# Nanobody replacements against an Htaa domain-containing protein

The target is an Htaa domain-containing protein from Actinomycetes.

Target sequence: MSATEPLLGLRWGIKATFLTYIARMPDGQGSVSGGAQPAENDEFVFEPDPSAAVPEGVDGFWAFRGDVRFQGHFGLLYVRIADPHVVLRGTEAELNVVEPFESETKPRIPLVRFTPRPGAAPPGLQTWEAADVRLLAEGAGLFNNVYSVGEPFEPLSITLPATSQTG

Starting nanobody, numbered sequentially along the chain: QVQLVESGGGLVQAGGSLRLSCAASGFTVNGYTVGWYRQAPGKQRELVAAITPLGMTNYADFVKGRFTISRGNAKNTVYLQMNSLSVEDTAVYYCATLLFSKDGEIQRTYWGQGTQVTVSS

This is the structural model for those sequences.
Amino acid sequence: MSATEPLLGLRWGIKATFLTYIARMPDGQGSVSGGAQPAENDEFVFEPDPSAAVPEGVDGFWAFRGDVRFQGHFGLLYVRIADPHVVLRGTEAELNVVEPFESETKPRIPLVRFTPRPGAAPPGLQTWEAADVRLLAEGAGLFNNVYSVGEPFEPLSITLPATSQTG
Amino acid sequence: QVQLVESGGGLVQAGGSLRLSCAASGFTVNGYTVGWYRQAPGKQRELVAAITPLGMTNYADFVKGRFTISRGNAKNTVYLQMNSLSVEDTAVYYCATLLFSKDGEIQRTYWGQGTQVTVSS
């Protein structure tokens, strides 16, 4: 019998109204793989990806892996949220994802912005939270312009092992 | 009202090329995903290619680099360039779009009337 491990990574519901819409469609489908897993309350957890390269000129960086996909309307509707990276500049973070289709060396797609704040965590862990998560312009295009730039998305949290940083 | 009108189909020899056009009215083609589909007799309609608002493209595996989807925003038209055609590409080709509302409600998928492509051996 296995005990339930604490879920490390990015925990996020993405956009509840969108998930409800997919669930109601006759041909609506979703998948979760590649280091992502479903969690309670219609959320997903993307596991930490320690192998990701740190971008230049950032004040903080959290990388995750996993692949969450939604589709319907005979493939006309397709949304892929994969391998999210969170880049901090000043107090503002940008979450970006891989390009959803033919992935050569394409730029990542900026999806949402937020201001992360420290959250409560058990000993040995650290948590960052964001309640005010807002859609960016390229993210609007990822969602087929269903939502306007600045649209509120679901809150998110990041849980990682606590680490000592050398100053 | 939303309309999609396909053109450019016809009879072509195997190995030949055709360019299909999907002229749209009632919405802008760069604002929503537009797709090309095909249906051969006795078969289900299948996705051929799609282009998203961000300009990202998706192709069915059977395309194998022979087709290219693009759009001309000034003419509000989406194109499908089809090269190296074979008899297996014979079908009615349709364009389609999906229009969304702000609250996540989708009004419907809109389809064109289709254009016949016939590839002779």
């Amino acid at each position: 019998m296995s005990a339930t491990e604490p879920l490390l990574g990015l925990r996020w519901g993405i956009k509840a109204t969108f998930l409800t819409y997919i669930a109601r469609m006759p041909d609506g489908q979703g998948s979760v793989s590649g280091g992502a897993q479903p969690a309670e309350n219609d959320e997903f957890v993307f596991e930490p990806d320690p192998s990701a390269a740190v971008p230049e000129g950032v004040d903080g960086f959290w990388a995750f892996r996993g692949d969450v996909r939604f589709q319907g309307h005979f493939g006309l509707l397709y949304v892929r949220i994969a391998d999210p990276h969170v880049v901090l500049r000043g107090t503002e973070a940008e979450l970006n994802v891989v390009e959803p289709f033919e992935s050569e060396t394409k730029p990542r797609i900026p999806l949402v912005r937020f201001t992360p704040r420290p959250g409560a965590a058990p000993p040995g862990l650290q948590t960052w939270e964001a309640a005010d998560v807002r859609l960016l312009a390229e993210g609007a295009g990822l969602f087929n312009n269903v939502y306007s730039v600045g649209e509120p998305f679901e809150p998110l949290s990041i849980t990682l092992p606590a680490t000592s940083q050398t100053g | 009202q939303v309309q999609l009108v396909e053109s450019g189909g016809g009879l072509v020899q195997a190995g030949g090329s055709l360019r299909l056009s999907c002229a749209a009215s009632g919405f802008t083609v760069n604002g929503y995903t537009v797709g090309w589909y095909r249906q051969a007799p006795g078969k289900q309609r299948e996705l051929v290619a799609a282009i998203t608002p961000l300009g990202m493209t998706n192709y069915a595996d059977f395309v194998k680099g022979r087709f290219t989807i693009s759009r001309g925003n000034a003419k509000n038209t989406v194109y499908l360039q089809m090269n190296s055609l074979s008899v297996e590409d014979t079908a009615v080709y349709y364009c389609a779009t999906l229009l969304f509302s702000k609250d996540g409600e989708i009004q419907r998928t809109y389809w064109g009337q289709g254009t016949q492509v016939t590839v002779s051996s």

Every structure here, and every gain, loss or tie in binding, is a computational estimate rather than a measurement.

## Across the CDR loops

Q: Is a design with M56F in CDR2 and A96L in CDR3 predicted to gain or lose affinity?

A: It is expected to lose affinity, so the starting nanobody remains the reference, the design to beat. Both replacements add hydrophobic bulk, but neither nanobody can be placed reliably on the target, so contacts cannot explain the loss.

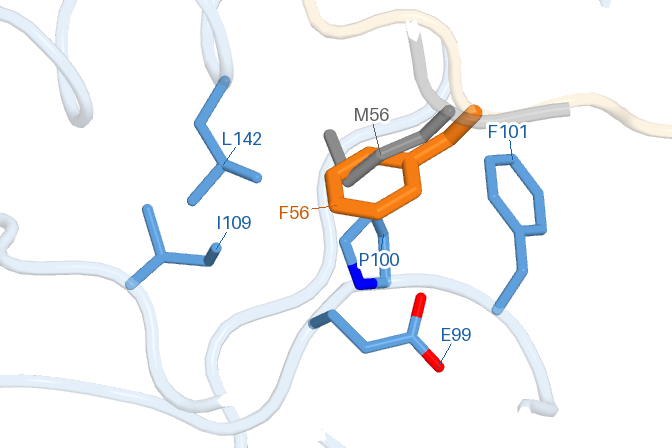
M56F near target Glu99, Pro100, Phe101 and Ile109, with the old side chain gray, the new one orange and target residues blue. These views use one predicted model apiece and draw its polar contacts as dashes; a bond that most other predictions lack is treated as absent in the text.

Q: Does P53N in CDR2 make the association less stable?

A: Yes, it is predicted to be less stable, and Pro53 stays. There is again no trustworthy pose to inspect. Proline restricts the backbone, so asparagine may loosen a useful loop shape.

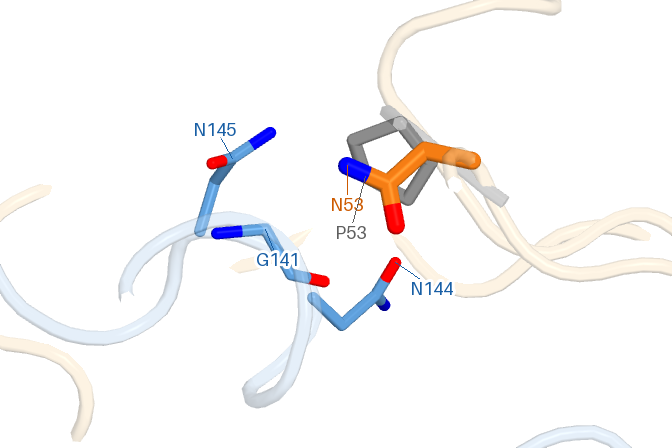
P53N beside target Gly141, Asn144 and Asn145.

Q: Is G31N in CDR1 an improvement over the reference?

A: Yes, a predicted improvement, and this design becomes the reference. The nanobody now takes a definite position, with the backbone of its Asn31 hydrogen-bonded to target Asn145. Glycine has the same backbone groups, so asparagine may help by making the loop less flexible.

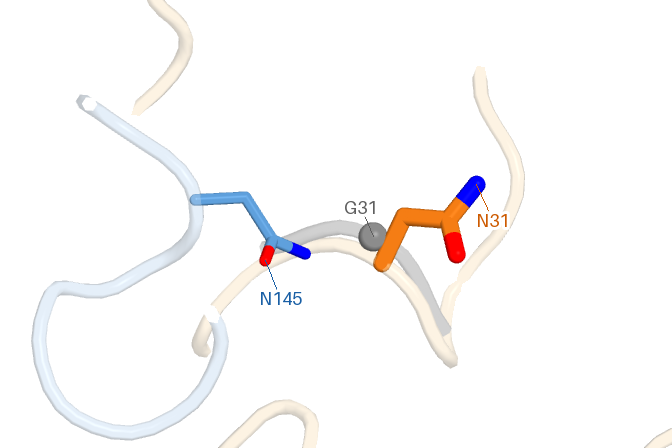
G31N next to target Asn145.

## The target's loops and flanking helices

Q: Does N58S in CDR2 leave binding unchanged?

A: No, predicted binding falls sharply, and Asn58 is kept. In the reference it rests against target Phe101, whereas the serine design has no dependable pose. Serine may be too short to reach the ring.

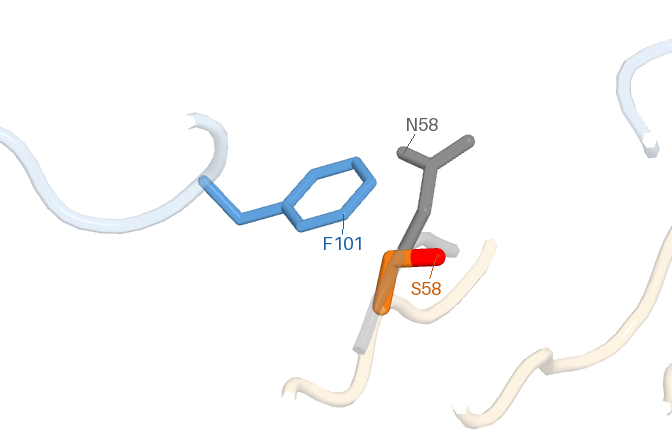
N58S next to target Phe101.

Q: Does G35N in CDR1 damage binding?

A: It does, and badly, in the prediction. Binder Gly35, which stays, only grazes target Leu76, and with asparagine the placement becomes uncertain. There may be too little room here for a side chain.

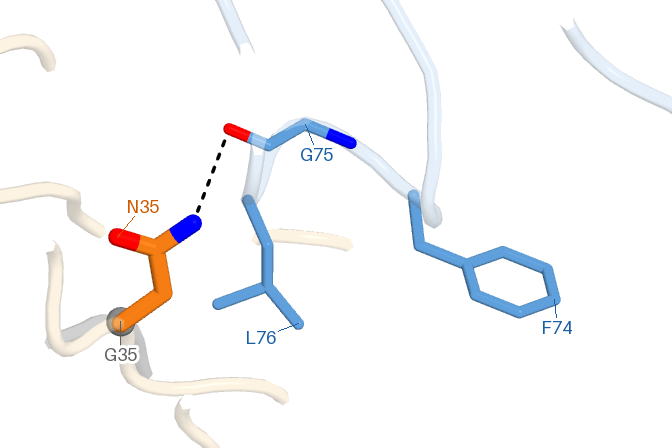
G35N with target Phe74, Gly75 and Leu76.

Q: Is Q107N in CDR3 likely to raise or reduce predicted affinity?

A: Predicted affinity falls, so the reference holds. Binder Gln107 leans on Tyr21 in a target helix. Asparagine keeps the amide but is one carbon shorter, which suggests that reach matters, though the new pose is too uncertain to confirm it.

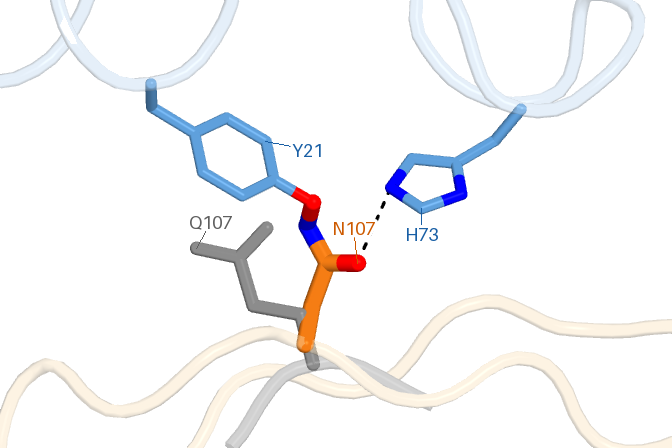
Q107N near target Tyr21 and His73.

Q: Does L54R in CDR2 destabilize the complex?

A: Yes, the modelled complex is far less stable, and Leu54 is retained. It sits against target Glu138 and Gly141, both helical. Arginine could in principle pair with the glutamate, but no clear pose emerges. A compact hydrophobic group probably fits this surface better than a long, charged one.

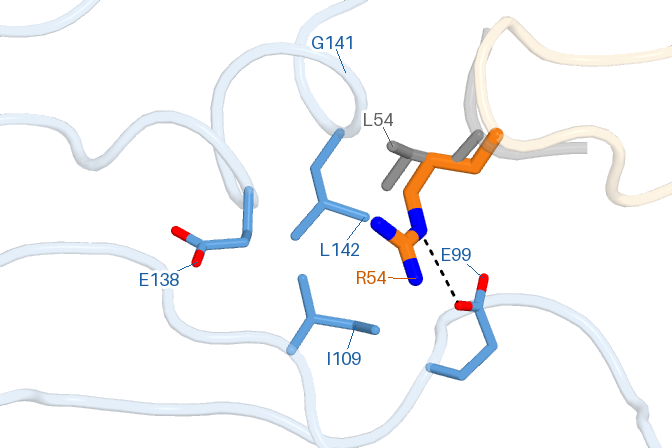
L54R among target Glu99, Ile109, Glu138, Gly141 and Leu142.

Q: Does T57Y in CDR2 improve on the reference?

A: No, predicted binding is on par, and the replacement is not carried forward. Binder Thr57 brushes target Phe101, while tyrosine skims both Phe101 and Glu102. The position seems peripheral enough to accept a ring without profiting from it.

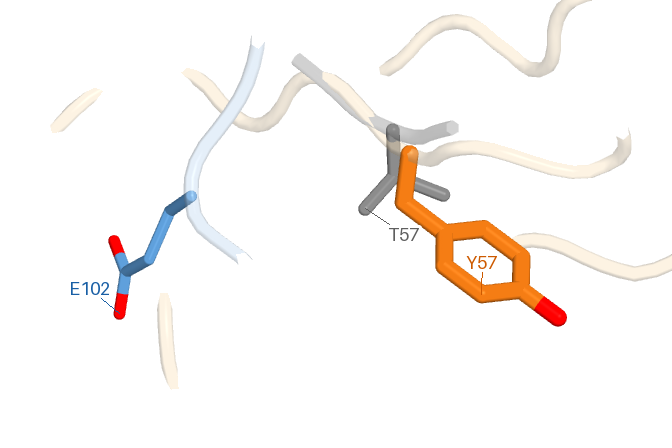
T57Y beside target Glu102.

## Around target Leu76, Tyr21 and Asn144

Q: Does binding stay the same with G35Y in CDR1?

A: No, computed binding drops steeply, and the reference keeps Gly35. Its light contact with target Leu76 gives way to an unresolved pose. Since an amide and an aromatic ring both fare poorly here, lack of space is the likeliest shared cause.

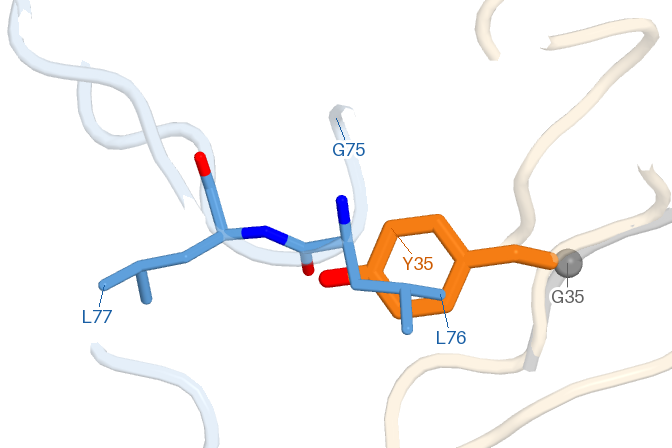
G35Y laid onto the earlier design's pose, with target Gly75, Leu76 and Leu77.

Q: Does Q107F in CDR3 harm binding?

A: It does; binding is expected to suffer, so Gln107 remains. Its contact with target Tyr21 might suggest room for ring stacking, but the phenylalanine design cannot be positioned with confidence. Taken with Q107N, this hints that both length and polarity count.

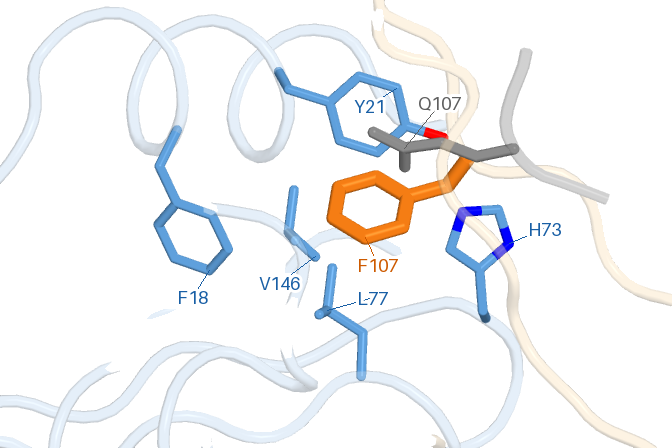
Q107F among target Phe18, Tyr21, His73, Leu77 and Val146.

Q: Is a design with A96Q in CDR3 expected to gain or lose affinity?

A: It is predicted to lose a great deal and is set aside. Binder Ala96 just reaches target Leu76, and glutamine leaves the binding geometry unclear. A larger, polar side chain may crowd this spot or become buried without a hydrogen-bond partner.

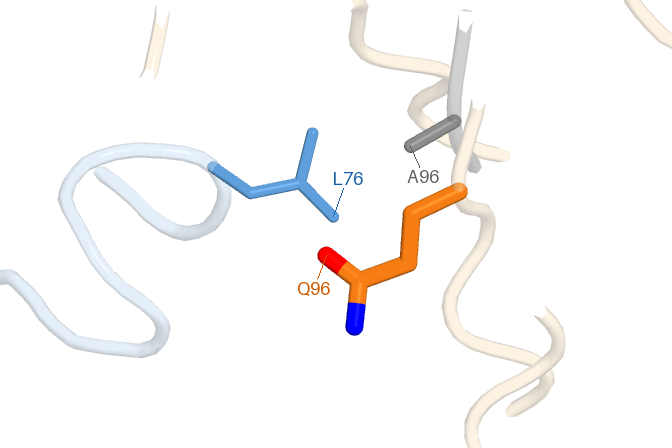
A96Q next to target Leu76.

Q: Do T33S in CDR1 and L54R in CDR2 together make the association less stable?

A: Yes, much less stable by prediction, and neither is kept. Binder Thr33 lies against target Leu76 and hydrogen-bonds to target Asn144 through both backbone and side chain, while binder Leu54 meets target Glu138 and Gly141. The new design has no reliable pose. Serine keeps the hydroxyl and loses a methyl, but its own effect is unknown because L54R alone is already very costly.

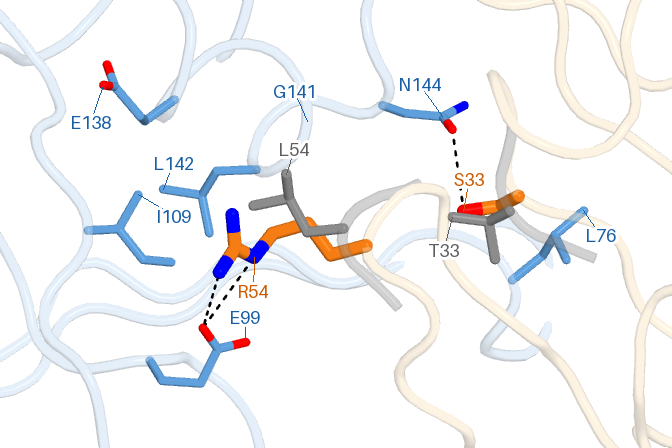
L54R and T33S with target Leu76, Glu138, Gly141 and Asn144.

Q: Is the pairing of P53S in CDR2 and L98P in CDR3 an improvement?

A: No, it is a predicted step backward, with an uncertain pose, and the reference stands. Binder Pro53 rests on target Asn144. Binder Leu98 nestles against target His73, Leu76 and Leu77, and its backbone hydrogen-bonds to Asn144. Removing one proline and adding another could reshape both loops, and the two effects cannot be separated.

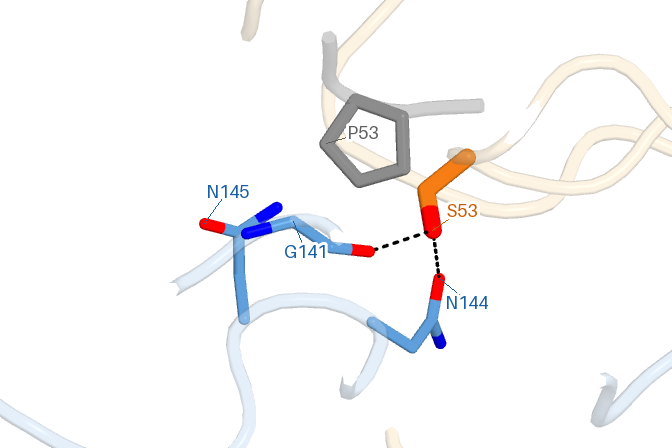
P53S beside target Gly141, Asn144 and Asn145.

Q: Does L98Q in CDR3 leave binding unchanged?

A: No, modelled binding goes far down, so Leu98 stays. With glutamine, the model no longer settles on a placement. A polar amide is probably a poor substitute for leucine against the hydrophobic target pair Leu76 and Leu77.

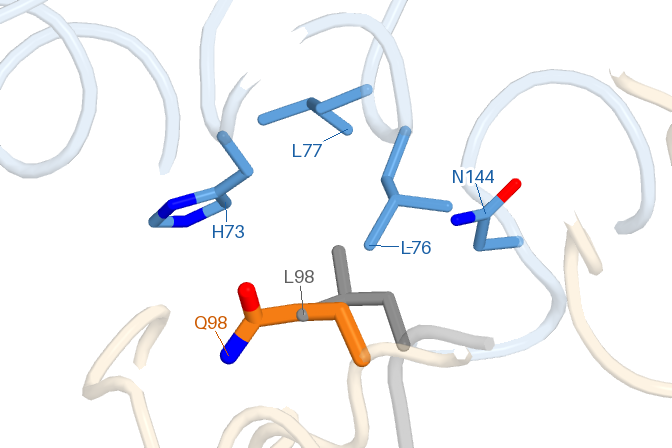
L98Q with target His73, Leu76, Leu77 and Asn144.

## CDR2 at target Phe101

Q: Does T52I in CDR2 damage binding?

A: It doesn't; predicted binding improves greatly, and the design carrying G31N and T52I becomes the reference. Binder Thr52 and Ile52 both press against target Phe101, so no new partner explains the gain. Isoleucine keeps threonine's branching but trades its hydroxyl for an ethyl group, which plausibly covers the aromatic ring better.

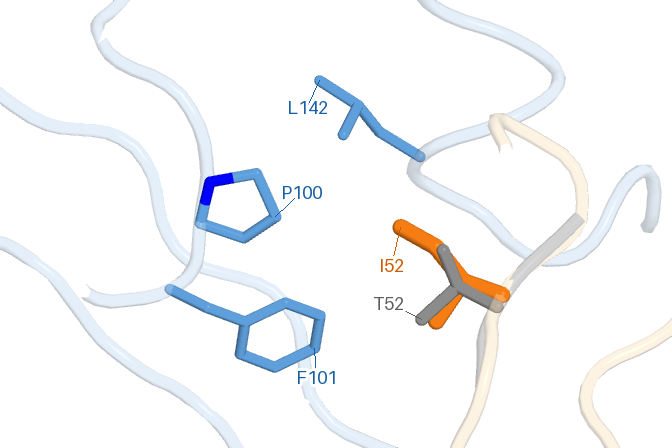
T52I near target Pro100, Phe101 and Leu142.

## Along CDR3

Q: Are A96V and L98Q, both in CDR3, likely to raise or reduce predicted affinity?

A: They are expected to reduce it substantially, and both are dropped. In the reference, Ala96 lightly meets target Leu76, and Leu98 holds its contacts with target His73, Leu76, Leu77 and Asn144. The new pose is indeterminate. L98Q could account for the loss alone, so valine's share is unknown.

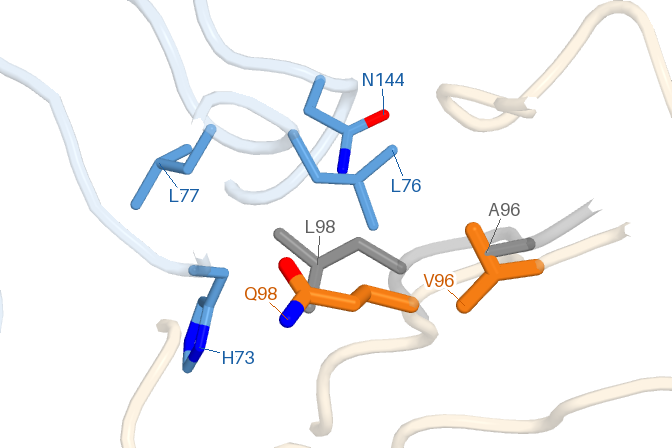
L98Q and A96V with target His73, Leu76, Leu77 and Asn144.

Q: Does Q107L make the association less stable?

A: Yes, computed stability declines, and Gln107 is kept. In this reference it lies against target Tyr21 and His73. Leucine keeps both contacts and adds target Val146, so packing does not explain the loss. As with the other replacements at this position, a polar group at glutamine's reach may be what is missing.

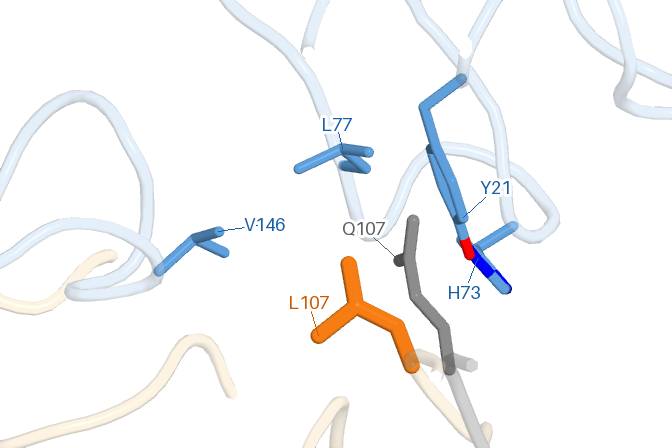
Q107L among target Tyr21, His73, Leu77 and Val146.

Q: Is a design with G104T and R108T, both in CDR3, an improvement over the reference?

A: Yes, it is predicted to bind better, and both replacements are carried forward. Neither position contacts the target consistently, before or after. Nearby, binder Gln107 gains a hydrogen bond to target Asn144 and stops packing against target Tyr21 and His73. The effect may therefore come through loop shape, and neither replacement can be credited alone.

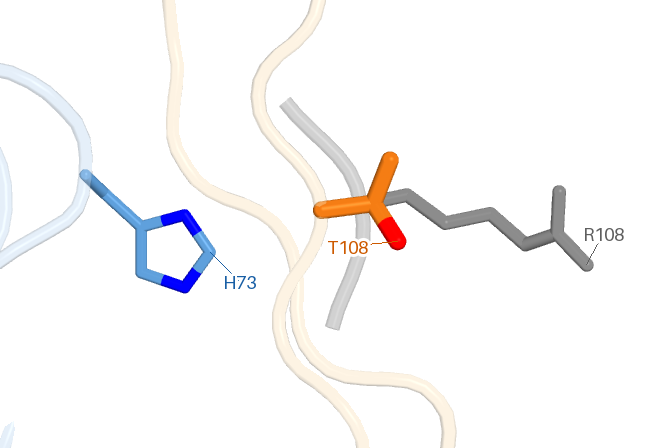
R108T shown with target His73.

## What this target wants from a binder

The best design overall carries G31N, T52I, G104T and R108T. It has a confidently modelled interface and is predicted to bind far better than the starting nanobody.

Final sequence: QVQLVESGGGLVQAGGSLRLSCAASGFTVNNYTVGWYRQAPGKQRELVAAIIPLGMTNYADFVKGRFTISRGNAKNTVYLQMNSLSVEDTAVYYCATLLFSKDTEIQTTYWGQGTQVTVSS

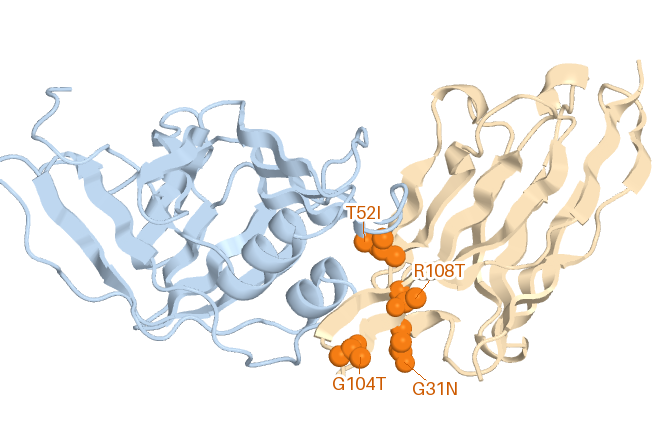
The whole final complex, with the target pale blue, the binder pale orange and side chains that differ from the start as orange spheres.

The predictions favor a largely hydrophobic CDR2. Binder Ile52, Met56 and the polar Asn58 gather around target Phe101, with Met56 also reaching target Glu99, Pro100 and Ile109. Binder Leu54 covers target Glu138, Gly141 and Leu142, and the rigid Pro53 meets target Asn144.

On the target loop from His73 to Leu76, they favor the binder's hydrophobic Leu98, with its small Gly35 and Ala96 nearby. The model also places the binder's framework aromatics Tyr37 and Trp111 on target Phe74, its Phe100 on target Val146, and its Thr109 in a hydrogen bond with target His73, though none of these is varied here.

The favored polar contacts center on target Asn144, which hydrogen-bonds with binder Thr33, Gln107 and the Leu98 backbone. The backbones of binder Asn31 and Gln107 add bonds, the first to target Asn145 and the second to target Tyr21 and His73. Threonines at binder positions 104 and 108 are favored as a pair.

In the binder, the predictions argue against added bulk at 35, glutamine at 96 or 98, arginine at 54, serine at 58, asparagine at 53, and shorter or nonpolar substitutes for Gln107.